# Mutating a nanobody against an Actinomycetes secreted protein

Our target is a secreted protein from Actinomycetes, or possibly one domain of it: MTVTGKRARTVITAALAATGAAGLLATTAQPAAAQAVPCVQKIAVVNNGGFTMNFQITTREGALSAATDTYPINQWRLVDLSSTALPEGSDVRPLVHATAGNDELGNVFVSYCTNGQTATYTASGTTLDYQVTLLT

Our starting nanobody, numbered sequentially along the chain, is: QVQLQESGGGLVQPGGSLRLSCAASGFLDDNDIISWVRQAPGEGREWVSSINMDNGRTLYADSVKGRFTIARDNVKNTLYLLMDSLKSDDTAVYYCARMRPDEPRVSWGQGTQVTVSS

The predicted pose of the binder on its target:
């Protein structure tokens, strides 16, 4: 299964600076980081590394999807979890395979549900020392 | 650093059986998920089976359910894949892999070849 999507998801978070005035204009501590949906249907992985790569989706239990094709820096691929054999409700993360390099798992799991939403991870580093980080 | 070594692969006829072993060189603990994953030539890695070291719960891909059994020998620090009723589609290199929920690195063995001639 190969899903091609070449757009990075941009999450914009606005924060207001607190003033030092005695008027107590507190910076609102927003649970707005939770504006990212609690579950997703699709996983994108942006290649921001100096290598080519592909990825599979794995569950907390170790199951794997089919891998994407191999793609270079500044591209991404999108996997629609509803097109995989992975069960809805699973906790999932990408398993990235760097060409001639290490395999690395996404730093955190996300939950799978059929809501059309996308979680985006970024792979950054070298073939032997890279990280796969969920964008929030 | 845990190292994994697979063994027990070979050539078998359809309907035959094999037992694969995955020997771990370091300590496995309750956070480990140990998986068998296979790769046929020109294909991606296909998940076969997993065991949760915390509670012993096992999972199997639909393609092997009822034919393959993952088993654990705590004394020898070894996992097994018991393969029965082998088919030509089971021909692949079989890897064991160690994953931990809060770790980004996967430890892979070097693999053992299983060939089912039809």
């Amino acid at each position: 299964m190969t899903v091609t999507g070449k757009r990075a998801r941009t999450v914009i978070t606005a924060a207001l600076a607190a003033t030092g005035a005695a008027g107590l204009l507190a910076t609102t501590a927003q649970p707005a980081a939770a504006q990212a949906v609690p579950c997703v249907q699709k996983i994108a992985v942006v290649n921001n590394g100096g290598f080519t790569m592909n990825f599979q989706i794995t569950t907390r239990e170790g199951a794997l999807s089919a891998a994407t094709d191999t793609y270079p820096i500044n591209q991404w691929r999108l996997v629609d979890l509803s097109s995989t054999a992975l069960p809805e409700g699973s906790d999932v993360r990408p398993l990235v395979h760097a060409t001639a390099g290490n395999d690395e798992l996404g730093n955190v799991f996300v939950s799978y549900c059929t809501n059309g939403q996308t979680a985006t991870y970024t792979a950054s580093g070298t073939t032997l020392d890279y990280q796969v980080t969920l964008l929030t | 650093q845990v190292q994994l070594q697979e063994s027990g692969g070979g050539l078998v006829q359809p309907g035959g059986s094999l037992r694969l072993s995955c020997a771990a060189s370091g300590f496995l603990d309750d956070n480990d998920i140990i998986s068998w994953v296979r790769q046929a030539p020109g294909e991606g890695r296909e998940w076969v089976s997993s065991i949760n070291m915390d509670n012993g719960r096992t999972l199997y891909a639909d393609s092997v359910k009822g034919r393959f059994t993952i088993a654990r020998d705590n004394v020898k620090n070894t996992l097994y894949l018991l393969m029965d009723s082998l088919k030509s589609d089971d021909t692949a290199v079989y890897y064991c892999a160690r994953m931990r929920p809060d770790e980004p690195r996967v430890s892979w063995g070097q693999g053992t070849q299983v060939t089912v001639s039809s």

Every structure and binding outcome here is a computational prediction rather than a measurement.

## 1. R100H

For R100H, in the binder's CDR3, the model expects binding to rise. Arginine and histidine both hydrogen-bond to target R93 through the backbone, so the contacts don't explain the gain. Perhaps it helps to remove a positive charge near a target arginine. This mutant becomes the parent, the design we build on.

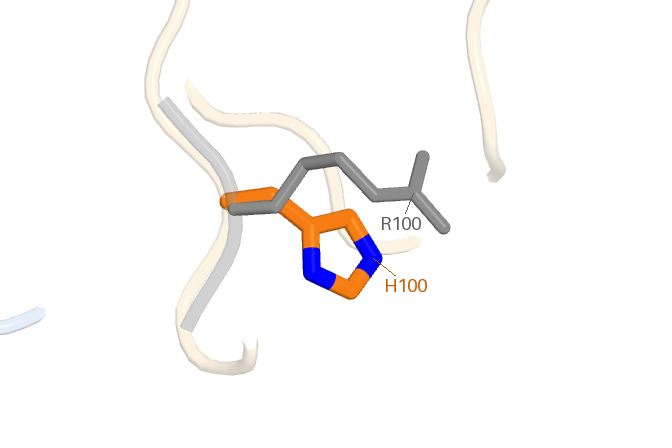
R100H, with the old side chain gray and the new one orange; target residues, blue in close-ups, are too distant to appear here. Here and below, any dashes link polar atoms that lie close in one sampled model; the text goes by what most predictions agree on, which may be fewer bonds.

## 2. I33V+P101E

Given I33V+P101E, the mutant is expected to roughly equal the parent in binding. In CDR3, glutamate forms a salt bridge with target R60, which proline only grazed. In CDR1, the shorter valine gives up packing on target E61. Gains and losses may cancel, and we keep the parent.

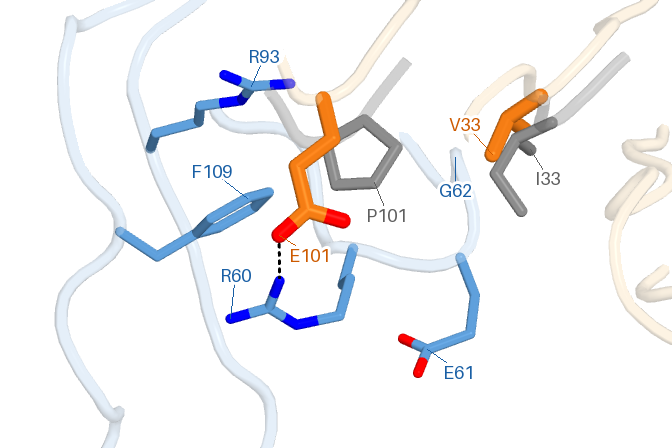
I33V+P101E beside target R60, E61, G62, R93 and F109.

## 3. I33Q+P104L

The predicted verdict on I33Q+P104L is much worse binding. In the parent, I33 rests against target E61, and P104 in CDR3 pairs its backbone with that of target L105. The mutant cannot be placed reliably on the target, so we have no new contacts to read and cannot say which mutation is responsible.

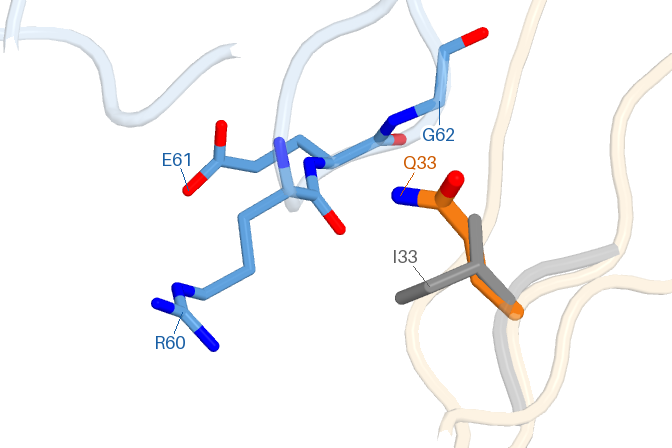
I33Q, laid onto the parent's pose, near target R60, E61 and G62.

## 4. H100S

For H100S, the computed strength of binding shrinks sharply. Serine keeps the backbone hydrogen bond to target R93, but binder E103 loses its own, while binder M99 gains packing on target L105. These shifts hardly explain so large a drop. Histidine's bulk may help hold CDR3 in shape, and we retain it.

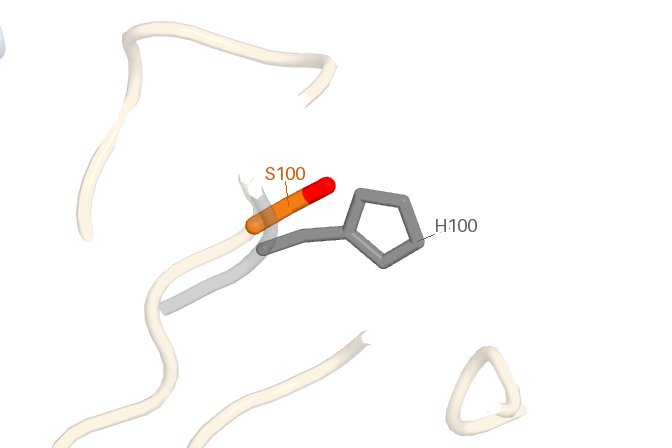
H100S, with no target residue near enough to draw.

## 5. S50K

With S50K, in CDR2, the modelled interface is likely far worse than the parent's. The small serine hydrogen-bonds to the backbone of target E61; with lysine, no dependable pose emerges. A positive charge near a glutamate sounds attractive, but there is probably no room for so long a side chain.

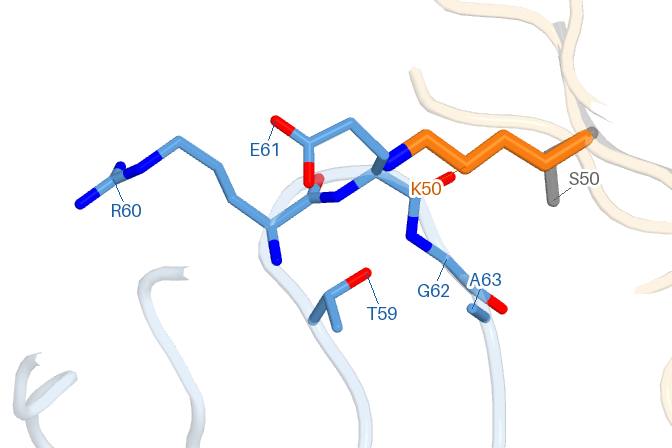
S50K, superimposed on the parent's pose, with target residues T59 through A63.

## 6. S35T+P104Y

S35T+P104Y is predicted to enhance affinity. Tyrosine preserves the backbone pairing with target L105 and adds packing against target N107. In CDR1, threonine only brushes target G62, as serine did. Elsewhere, binder S50 now hydrogen-bonds to that glycine and packs against it, while binder V37 loses its packing on target L64.

The aromatic ring is a tempting explanation, but the mutations arrive together, so neither gets sole credit. We carry both forward.

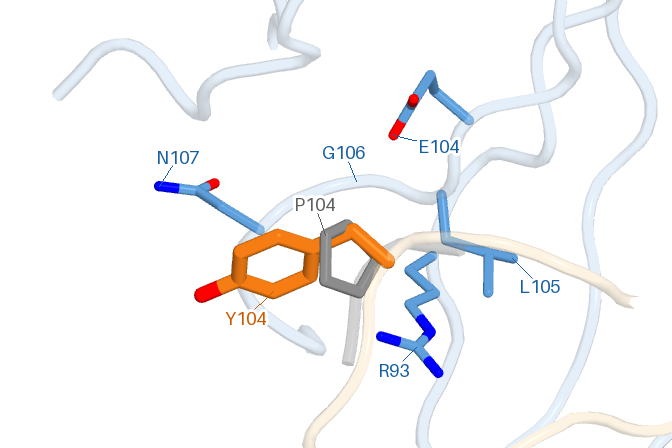
P104Y with target R93, E104, L105, G106 and N107.

## 7. M99S+H100Q

For M99S+H100Q, both in CDR3, the model expects binding to fall steeply. Methionine lightly touches target T58, G62, L64 and L95, whereas serine just skims target L105. Glutamine keeps the backbone bond to target R93. We may be losing nonpolar filling, histidine's influence on the loop, or both. The parent stays.

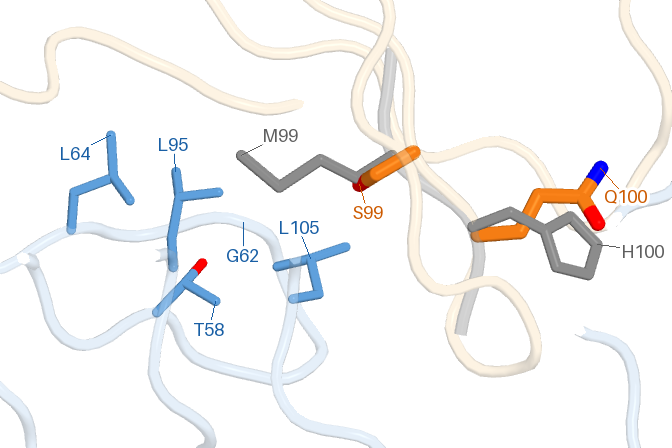
M99S+H100Q with target T58, G62, L64, L95 and L105.

## 8. I33N+T35N

Given I33N+T35N, the mutant is expected to fall short of the parent in binding. Binder N33 still packs against target E61 and adds a hydrogen bond to the backbone of target R60. Binder N35 settles against target G62, but binder S50 loses its hydrogen bond and packing there. The new CDR1 contacts may be displacing more useful ones, and we leave them behind.

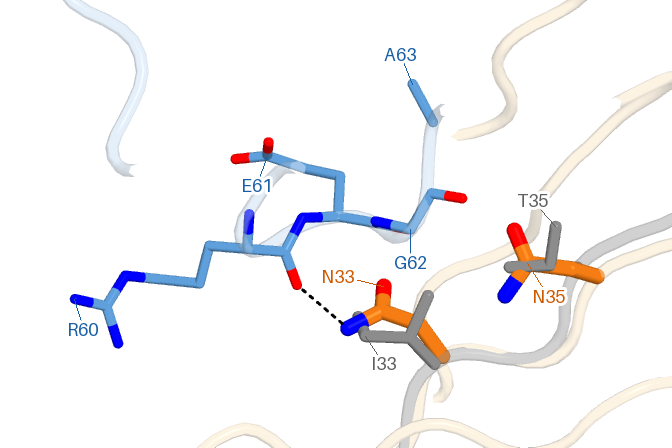
I33N+T35N beside target R60, E61, G62 and A63.

## 9. I33V+N52R+P101E

The predicted verdict on I33V+N52R+P101E is improved binding. In CDR2, N52 had no consistent partner, and arginine now lies against target E61, a sensible match of charges. Binder E101 makes a salt bridge with target R60 and a backbone bond to target R93, while valine loosens the contact with target E61. Binder T35 also gains a hydrogen bond to target G62, and binder M99 packs against target T58 and L105.

Remember that I33V+P101E was neutral earlier. That points toward N52R, but the parent has changed since, so the comparison doesn't isolate it. All three mutations enter the new parent.

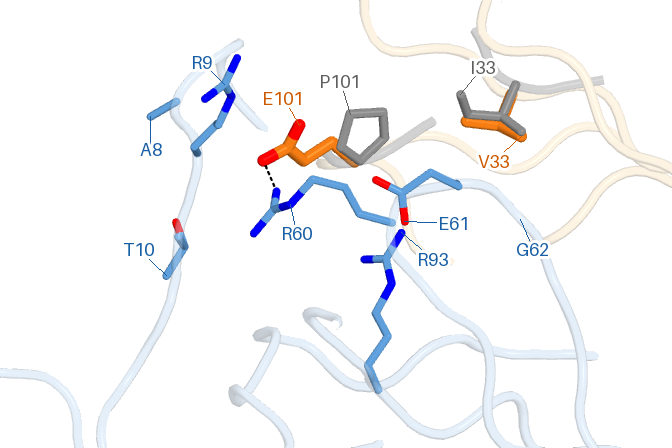
I33V and P101E, with target residues including R60, E61, G62 and R93.

## 10. S50H+R52E+H100Y

For S50H+R52E+H100Y, predicted binding weakens drastically, and no trustworthy pose remains. We can only reason from the parent: histidine may crowd target G62 where serine fitted, glutamate puts a like charge beside target E61, and tyrosine may disturb the loop near target R93. Any of these could contribute, and we keep none.

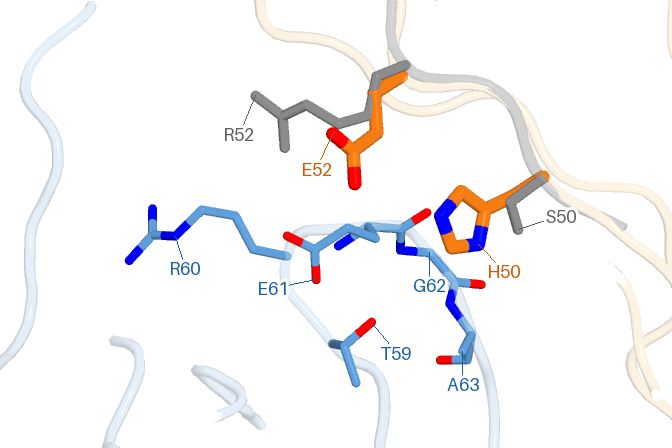
S50H and R52E, overlaid on the parent's pose, with target residues T59 through A63.

## 11. R105S

With R105S, in CDR3, the computed interface is likely worse than the parent's. Arginine lies along target N102 and E104, making both a salt bridge and a backbone hydrogen bond with that glutamate. Serine scarcely reaches this strand. Length and positive charge both seem to suit this acidic stretch, so arginine stays.

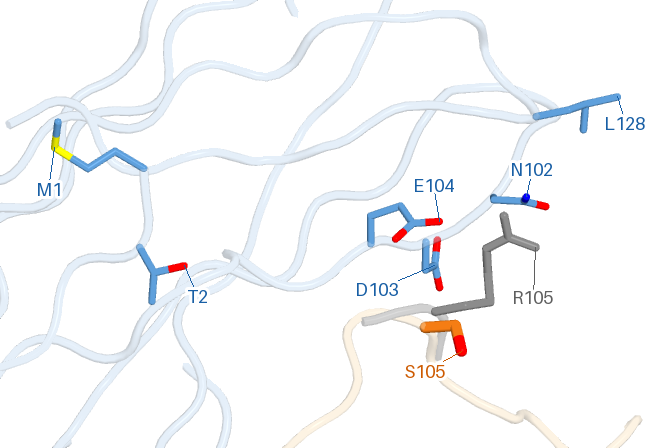
R105S, with target residues including N102, D103, E104 and L128.

## 12. N31D

N31D, in CDR1, is predicted to be about neutral for affinity. Asparagine has no regular contact, while aspartate forms a salt bridge with target K6. Why no benefit? That lysine lies outside the main site, and exposed charge pairs often gain little over their interactions with water. We stay with the parent.

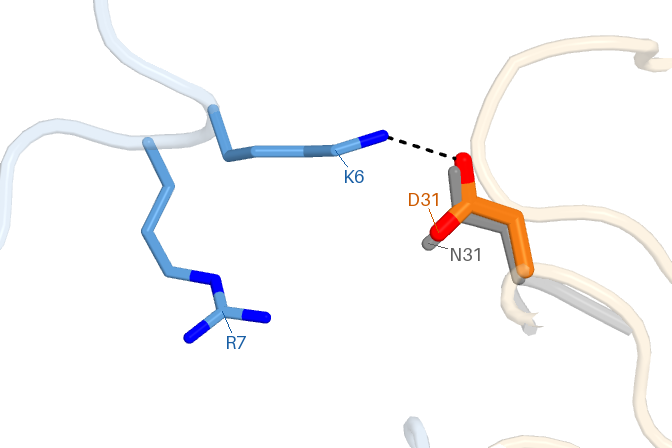
N31D with target K6 and R7.

## 13. E101S+D102Y+Y104G

For E101S+D102Y+Y104G, all in CDR3, the model expects binding to fall. Serine loses the salt bridge to target R60. Glycine keeps the backbone pairing with target L105, but gives up tyrosine's packing on target L105 and N107 and its hydrogen bond to the latter. Binder position 102 finds no lasting partner either way. The pose shifts too, suggesting that the lost side chains helped position the binder. The parent stands.

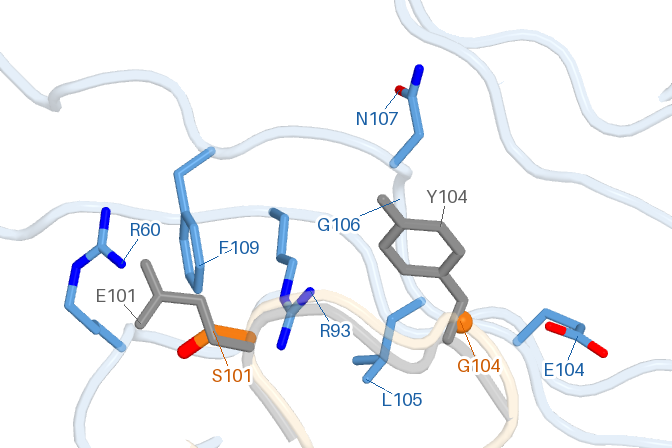
E101S and Y104G, with target residues including R60, R93, L105 and N107.

## 14. T35A+S50N+D102T

Given T35A+S50N+D102T, the mutant is expected to bind far less well than the parent. Alanine has no hydroxyl to bond with the backbone of target G62. Asparagine still touches that glycine, but its hydrogen bond goes to target E61 instead. Binder position 102 remains unengaged. Losing the bonds to target G62 is a plausible cause, though we cannot separate the mutations, and we discard them together.

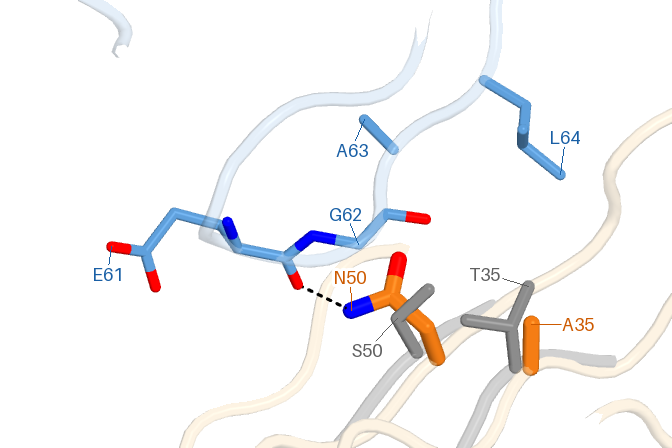
T35A and S50N beside target E61, G62, A63 and L64.

## 15. S50R

The computed verdict on S50R is much weaker binding. Serine sits snugly against target G62 and bonds to its backbone, whereas the arginine mutant has no reliable placement. This echoes S50K and strengthens our inference that the spot is too tight for a long, charged side chain. We keep serine.

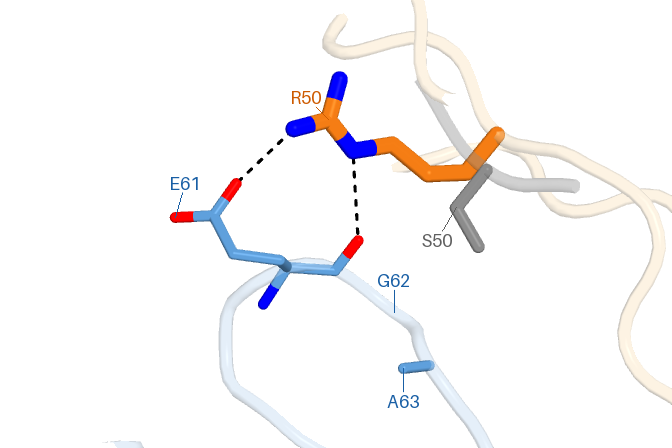
S50R with target E61, G62 and A63.

## 16. E101G

For E101G, the modelled strength of binding drops sharply. The salt bridge to target R60 and the backbone bond to target R93 disappear, and binder M99 loses its packing on target T58, G62 and L105. The mutant containing E101S also lacked the bridge yet suffered less, so glycine's flexibility may additionally unsettle CDR3. Glutamate remains.

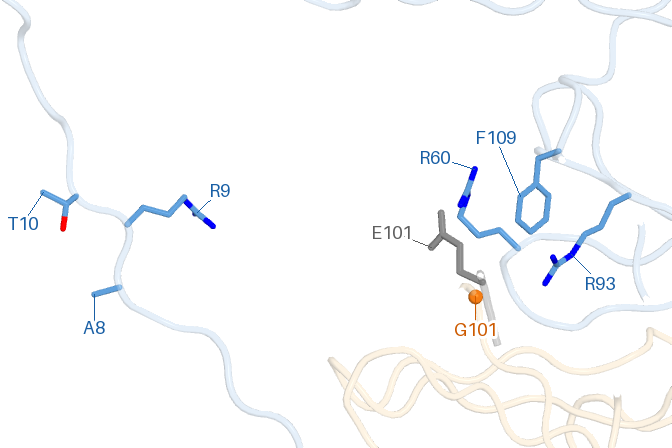
E101G, with target residues including R60, R93 and F109.

## 17. T35Y+Y104L

With T35Y+Y104L, the predicted interface is likely much poorer than the parent's. Binder Y35 trades threonine's hydrogen bond for packing on target G62 and L64. Leucine retains the backbone pairing with target L105 and the packing on target N107, but loses packing on the former and the hydrogen bond to the latter.

Backbone bonds from CDR3 to target R93 and E104 vanish as well, so the disturbance appears to spread. Neither mutation goes forward.

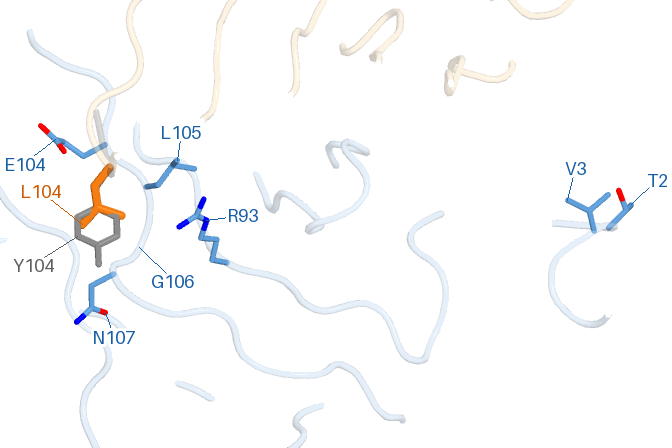
Y104L, with target residues including R93, E104, L105 and N107.

## 18. V106L

V106L, in CDR3, is predicted to reduce affinity. Leucine still touches target L95 and pairs its backbone with target D103, but it no longer packs against target L105, and neither do binder M99 and Y104. Valine's compact shape probably lets this hydrophobic cluster fit together, so we keep it.

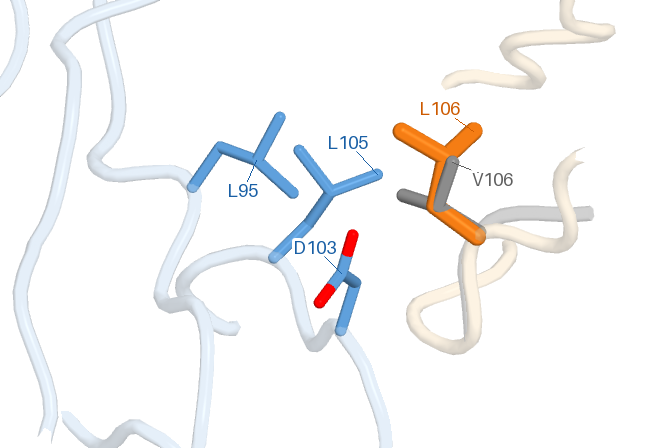
V106L with target L95, D103 and L105.

## What this target wants from a binder

Our best design is mutant 9, which carries I33V+S35T+N52R+R100H+P101E+P104Y relative to the start. Its interface is confidently modelled, and it is predicted to bind far better than the starting nanobody: QVQLQESGGGLVQPGGSLRLSCAASGFLDDNDVITWVRQAPGEGREWVSSIRMDNGRTLYADSVKGRFTIARDNVKNTLYLLMDSLKSDDTAVYYCARMHEDEYRVSWGQGTQVTVSS

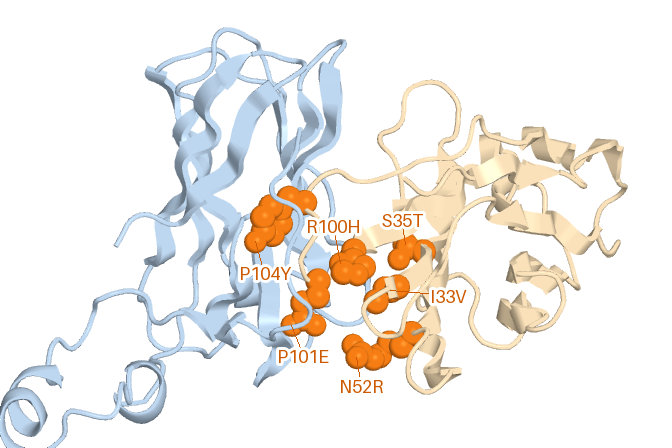
The final complex, with the target pale blue, the binder pale orange and side chains that differ from the start as orange spheres.

The predictions favor a CDR3 that pairs its backbone with the target strand from D103 to L105. Around target L105, they favor nonpolar packing from binder M99, an aromatic Y104 and a compact V106. Charges should be complementary, with an acid at binder 101 for target R60 and arginine at binder 105 for target E104. Histidine fares best of the residues tried at binder 100, though its contacts don't tell us why.

At the target loop from R60 to L64, the predictions favor small hydroxyl side chains, binder T35 and S50, bonding to the backbone of target G62, with binder R52 and L59 against target E61. The binder's framework contributes through residues we never varied: W47 covers target A63 and L64, while R45 and W108 hydrogen-bond to target Q56 and D103, respectively.

Finally, the predictions argue against enlarging binder position 50, shrinking 100 or 105 to serine, placing glycine at 101, or putting leucine at 106. They also favor judging each new contact alongside whatever its neighbors lose, because an added hydrogen bond or salt bridge does not by itself make a better design.